# Refining a minibinder against Loigolactobacillus arsenate reductase

Target, arsenate reductase from Loigolactobacillus: MMIQMYFHTSDPAKNKMARWFQQHQISLQSRNILRQPLTRPEIKHLFLMTANGSDDLLAKRSKATQALALDLEKLSFNQLVALIQKHPQILKNPIVFDDRSLLTGFNLEKVGVFIPQKQRKKERRSLFDQLYSAELI

Starting minibinder, 66 residues: DELERLIREFLRAEADDPDAGWEILERILDALAEHPDLTHKRAQDLIKIIRDQIEEVMRRRRRRRQ

Here is the predicted structure of the unmutated complex.
Amino acid sequence: MMIQMYFHTSDPAKNKMARWFQQHQISLQSRNILRQPLTRPEIKHLFLMTANGSDDLLAKRSKATQALALDLEKLSFNQLVALIQKHPQILKNPIVFDDRSLLTGFNLEKVGVFIPQKQRKKERRSLFDQLYSAELI
Amino acid sequence: DELERLIREFLRAEADDPDAGWEILERILDALAEHPDLTHKRAQDLIKIIRDQIEEVMRRRRRRRQ
């Protein structure tokens, strides 16, 4: 499980997030998205990871976002992706995700979802073949 | 209508391979993007419905394999 952190600002939330992963000895791959810009596929992936799109991903009250003076609610999806690529500072900071979970901003109550579970046991495939045929869903 | 067909194909394919499901979901997103009158908010509502269905399929798969 490869955990990614995108950030555009070294603010207290980003620093708390980085410190939390370090203290728990969890590997975190950090990316300054002002220096290594996001591609459109990478931005689209963030939207696929989130339940509420712009409400989860955008810092709508930030100075960077307000300086655009745009009605973000009227944009098409491609227009919004292009805007994020051009102005990554309108994203919430930081964004941490893996293949299951995404978290924006540091939240002590939610960040624990990234703790590895050593007890993810390998499935016993031969035993489950019988259960698989009998299970109704 | 075309979108509903892609969703059904996604649900069948996802049953066996979660990576294949994400690839189909990206194709659905690209198809939504071809509609410039569709706001990103409405596109996200559709994505949420599909993502919730992905999670339900994956939850059923884990139950069967346990």

The site centred on the target's hydrophobic F47, L48, M49 and F77, bordered by its charged K44, D55 and E73. The binder's second helix covered this patch with W22, E26, L29 and A33, while D30 paired with target K44. Its third helix contributed H40, K41, Q44 and R51.

All structures and binding effects here were computed, and only experiments could confirm them. Each round modified the incumbent, the best design so far. Below, residues belong to the binder unless assigned to the target.

## Round 1: K to V at position 41

Valine left predicted binding essentially unchanged, so the starting design stayed. K41 had formed salt bridges with target D55 and E73, close to the like charge of target K60. V41 only grazed the target, in a different pose. Lost attraction may have been offset by relieved repulsion.

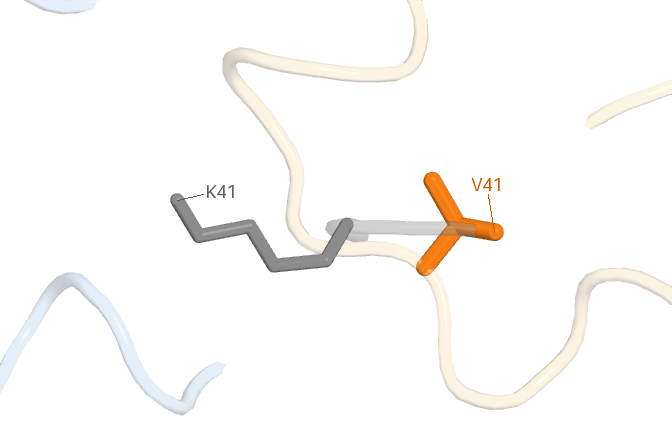
K to V at position 41, with the old binder laid onto the new pose, old side chain gray and new orange; target residues, blue elsewhere, are too distant to draw. Each close-up shows one of several predicted models, with close polar atoms joined by dashes; the text goes by what most predictions agree on, which may be fewer bonds.

## Round 2: Q to G at position 44

Glycine brought a large predicted gain and entered the incumbent. Q44 had hydrogen-bonded to the backbone of target F47 and T50, whereas G44 hardly met the target. The pose shifted: L29 reached target F47, D30 paired with target R40, and H40 hydrogen-bonded to target S54. Glutamine's polar contacts may have held the binder in a poorer position.

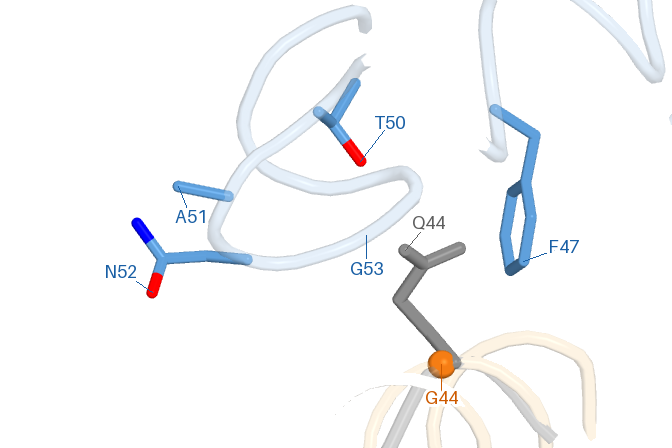
Q to G at position 44, beside target F47, T50 and N52.

## Round 3: A to L at position 33, A to F at position 43

These replacements caused a large predicted loss, with no reliable binding pose. A33 had made a backbone hydrogen bond to target N78, and A43 had brushed target F47. Either larger side chain may have crowded the interface.

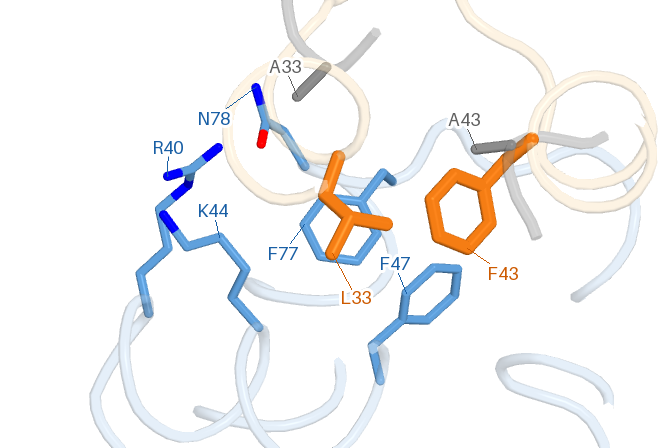
L33 and F43 laid onto the earlier pose, near target F47, F77 and N78.

## Round 4: D to E at position 30, R to F at position 51

The predicted loss was large, and the binder could not be confidently placed. D30 had formed salt bridges with target R40 and K44, while R51 had hydrogen-bonded to the backbone of target L48 and T50. Glutamate moves the charge outward and phenylalanine's ring cannot donate those bonds, so either could have hurt.

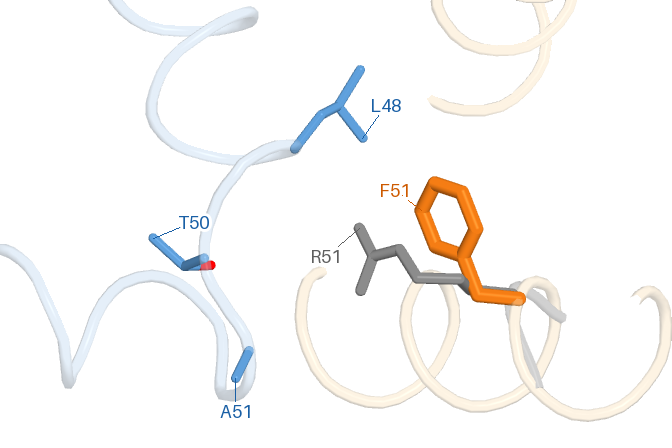
R to F at position 51 on the earlier pose, near target L48 and T50.

## Round 5: E to H at position 26, H to V at position 40

A large predicted loss followed, leaving the pose uncertain. E26 had rested against target L48. H40 had nestled among target L75, F77 and L80, hydrogen-bonding to target S54 and the backbone of target L72 and L75. Valine probably could not fill that mixed role, although its effect was not isolated.

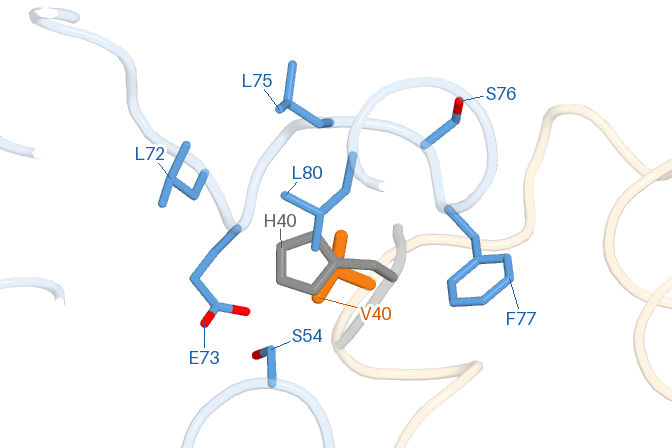
H to V at position 40, among target S54, L72, L75 and F77.

## Round 6: A to I at position 33

Isoleucine alone produced a large predicted loss. It lay against target K44 and F77, but the backbone bond to target N78 disappeared, and W22 lost target H45, L48 and M49. The added bulk plausibly levered the helix away.

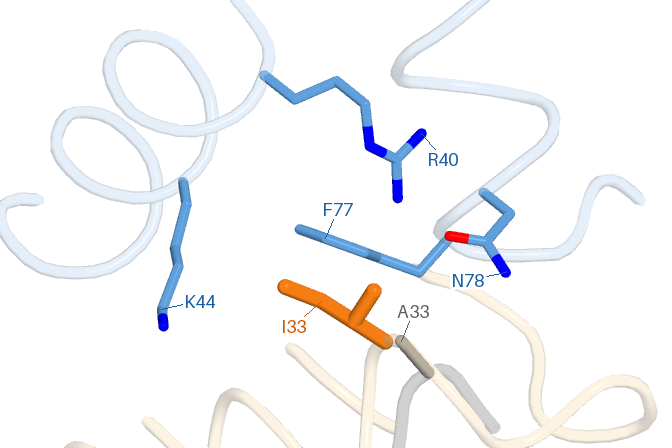
A to I at position 33, beside target K44, F77 and N78.

## Round 7: T to S at position 39, H to F at position 40

This pair suffered a large predicted loss and yielded no dependable pose. T39, in a loop, had leaned on target K74. Phenylalanine kept a ring at position 40 but lacked histidine's hydrogen-bonding nitrogens, a possible cause.

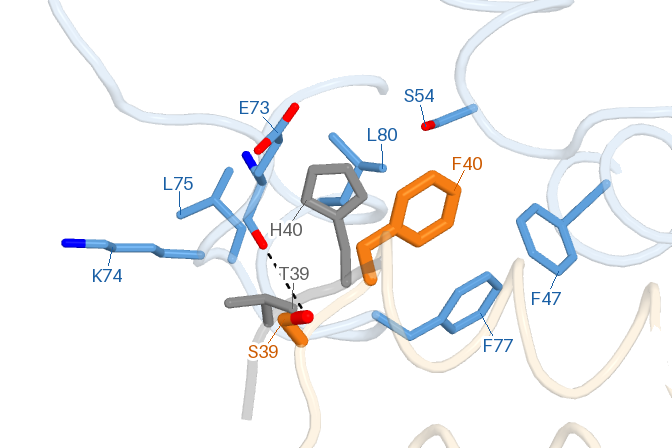
S39 and F40 replacements, near target S54, K74 and F77.

## Round 8: L to F at position 25, I to M at position 47

The result was a large predicted loss, with the pose unresolved. I47 had sat against target L48, which L25 also skimmed. Both replacements remained hydrophobic, suggesting that shape mattered here.

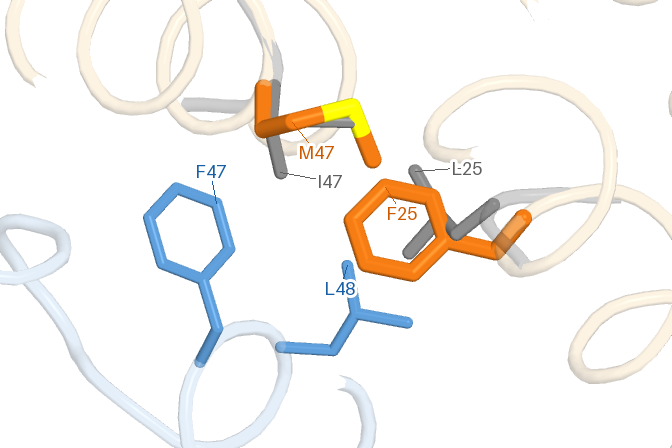
F25 and M47 laid onto the earlier pose, beside target F47 and L48.

## Round 9: P to R at position 36, G to F at position 44

Predicted binding held level, and the incumbent stayed. Loop residue 36 grazed target S76 either way. F44 lay against target F47, A51, N52 and G53, and E26 reached target K44, but A33 lost its bond to target N78. Tolerance of a large ring suggested that size alone had not been glutamine's drawback.

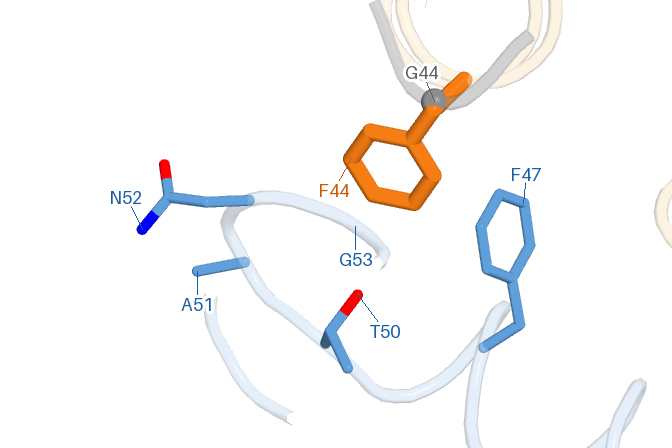
G to F at position 44, beside target F47, A51, N52 and G53.

## Round 10: R to E at position 51

Reversing the charge gave a predicted loss. R51's bonds to the backbone of target L48 and T50 vanished, and E51 found no lasting contact. Backbone carbonyls need hydrogen-bond donors, which probably explains the preference for arginine.

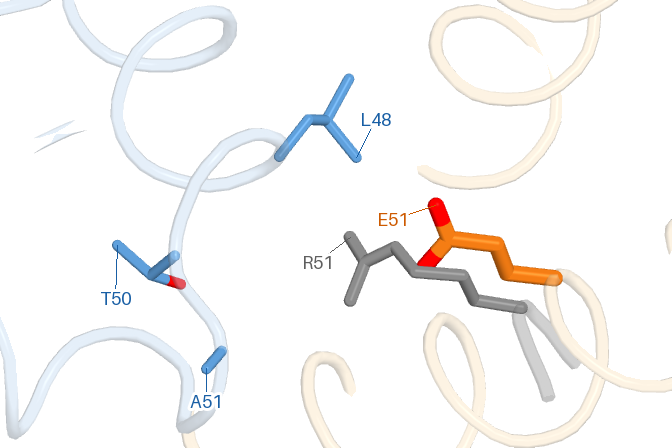
R to E at position 51, near target L48 and T50.

## Round 11: L to V at position 29, K to S at position 41

Shortening both side chains led to a large predicted loss. V29 no longer reached target F47, and S41 gave up the salt bridge to target D55. W22 also lost target H45 and M49, and D30 lost target R40. New packing by L32, A33 and A43 apparently did not compensate.

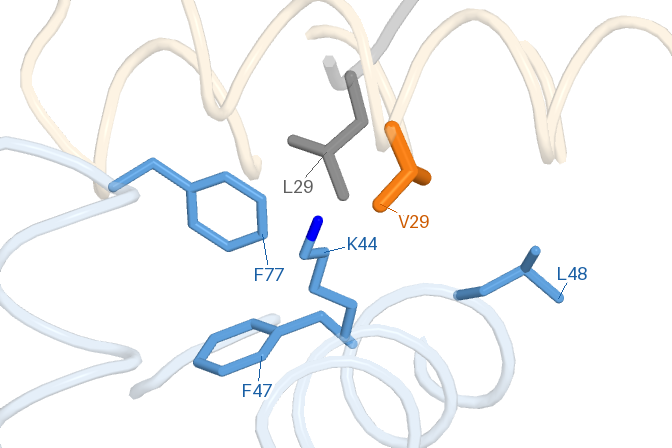
L to V at position 29, among target K44, F47, L48 and F77.

## Round 12: L to Q at position 25, E to Q at position 26

The two glutamines incurred a large predicted loss, and no trustworthy pose emerged. Both original residues had bordered target L48. Removing either leucine's hydrophobic surface or glutamate's charge could have been responsible.

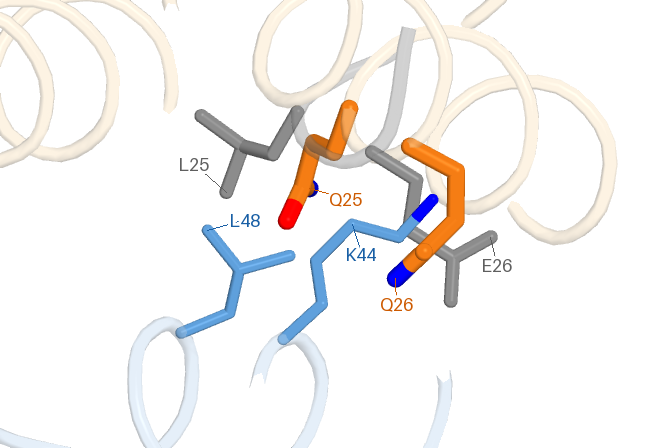
Q25 and Q26 laid onto the earlier pose, near target K44 and L48.

## Round 13: L to Y at position 25, I to V at position 47

Here too the predicted loss was large and the placement uncertain. Enlarging one neighbour of target L48 while shrinking another may have spoiled the fit around it.

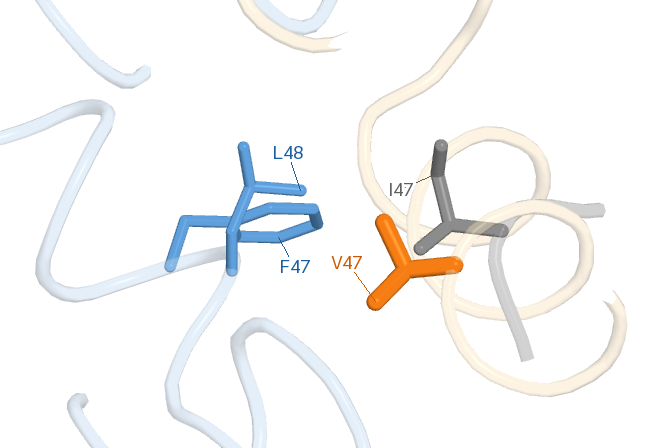
I to V at position 47, beside target F47 and L48.

## Round 14: T to D at position 39, K to N at position 41

Together these caused a large predicted loss, without a credible pose. T39 had contacted target K74, and K41 had paired with target D55. Both replacements made the binder more negative, perhaps unfavorably so near target D55 and E73.

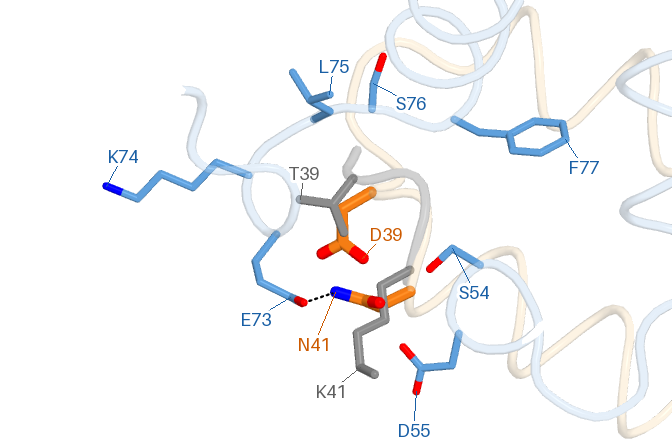
D39 and N41 replacements, near target D55, E73 and K74.

## Round 15: L to Q at position 25, R to I at position 51

This combination ended in a large predicted loss. In a shifted pose, Q25 settled against target L48 and K48 bonded to the backbone of target T50, but I51 made no stable contact. Losing arginine's hydrogen bonds likely contributed, as in round 10.

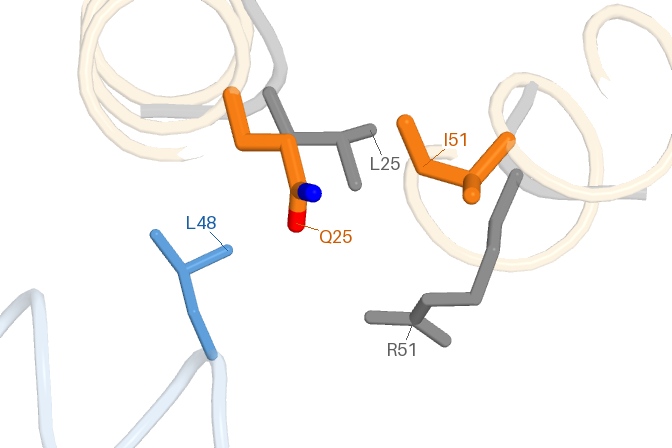
Q25 and I51 replacements near target L48, with the old binder laid onto the new pose.

## Round 16: E to D at position 26, I to L at position 47

These conservative replacements brought a predicted loss. D26 exchanged contact with target L48 for a salt bridge and backbone hydrogen bond to target K44, while L47 touched target F47 as well as L48. The contacts did not explain the decline.

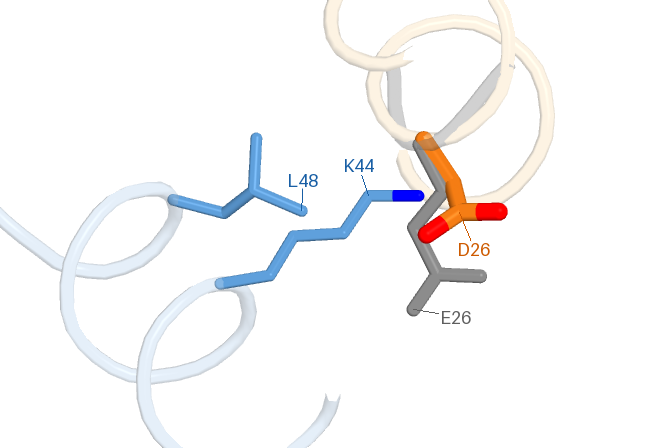
E to D at position 26, beside target K44 and L48.

## Round 17: H to Q at position 40, I to V at position 47

A large predicted loss resulted. Q40 preserved histidine's hydrogen bonds but lost its packing against target F77. V47 contacted target F47 and L48, and D30 parted from target R40. Hydrogen bonds alone may not suffice at position 40, though valine could share the blame.

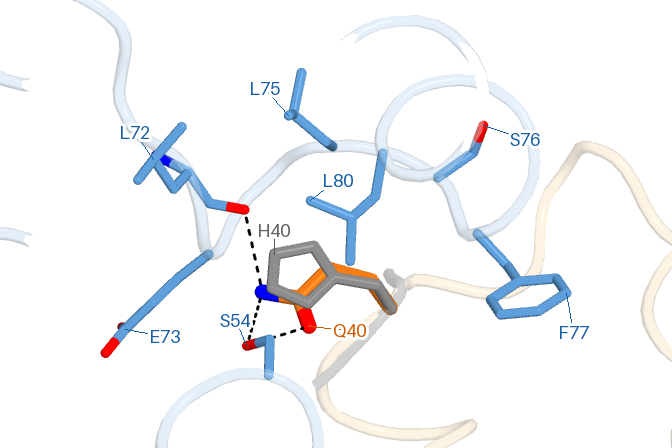
H to Q at position 40, among target S54, L72, L75 and F77.

## Round 18: L to P at position 3, E to S at position 26

This pair delivered a predicted gain and became the incumbent. The pose shifted, and S26 hydrogen-bonded to target K44 through both backbone and side chain, replacing glutamate's contact with target L48. Position 3, in the first helix, had no persistent target contact before or after. Serine seemed the likelier contributor, but neither replacement was tested alone.

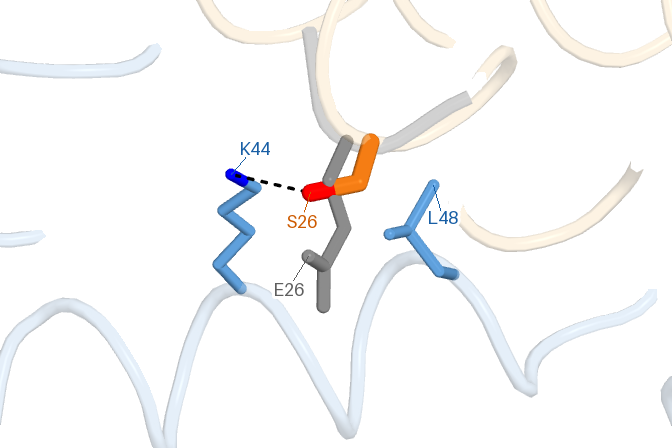
E to S at position 26 near target K44 and L48, with the old binder laid onto the new pose.

## Round 19: I to L at position 54

Leucine gave a predicted loss. Neither side chain steadily engaged the target, yet the pose moved, breaking hydrogen bonds from A33 to target N78 and from K48 to target N52. The effect was presumably indirect.

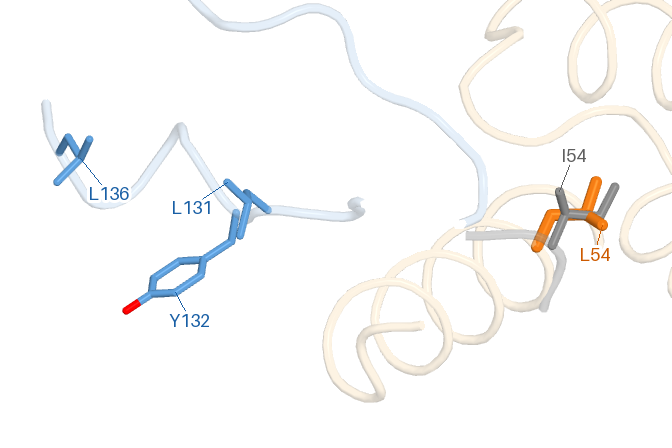
I to L at position 54, with target L131, Y132 and L136.

## The final design

The best design came from round 18 and represented a large predicted gain over the start. It carried L to P at position 3, E to S at position 26 and Q to G at position 44.

Final sequence: DEPERLIREFLRAEADDPDAGWEILSRILDALAEHPDLTHKRAGDLIKIIRDQIEEVMRRRRRRRQ

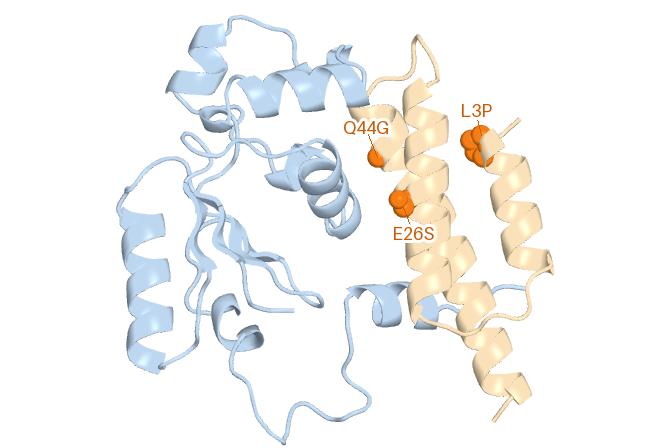
The final complex, target pale blue and binder pale orange, with side chains that differ from the start as orange spheres.

## What this target wanted from a binder

The predictions favored hydrophobic cover from W22, L29 and I47 around target L48, with L29 long enough to reach target F47. At position 40 they favored histidine, which combined ring packing with hydrogen bonding. Around this core, the preferred design placed acidic D30 against target R40 and K44, small polar S26 beside target K44, and the donor R51 against the target backbone. K41 supplied salt bridges, although valine was tolerated there in the starting design.

Position 33 fared best as a small alanine, and position 44 without a polar side chain, as glycine or, alongside R36, phenylalanine. The predictions argued most directly against bulk at 33, glutamine at 44, glutamate at 51 and leucine at 54. Replacements at 25, 40 and 47 always accompanied predicted losses, but were only tried in pairs. Added contacts alone did not ensure a predicted gain, and the seating of both helices appeared to matter more.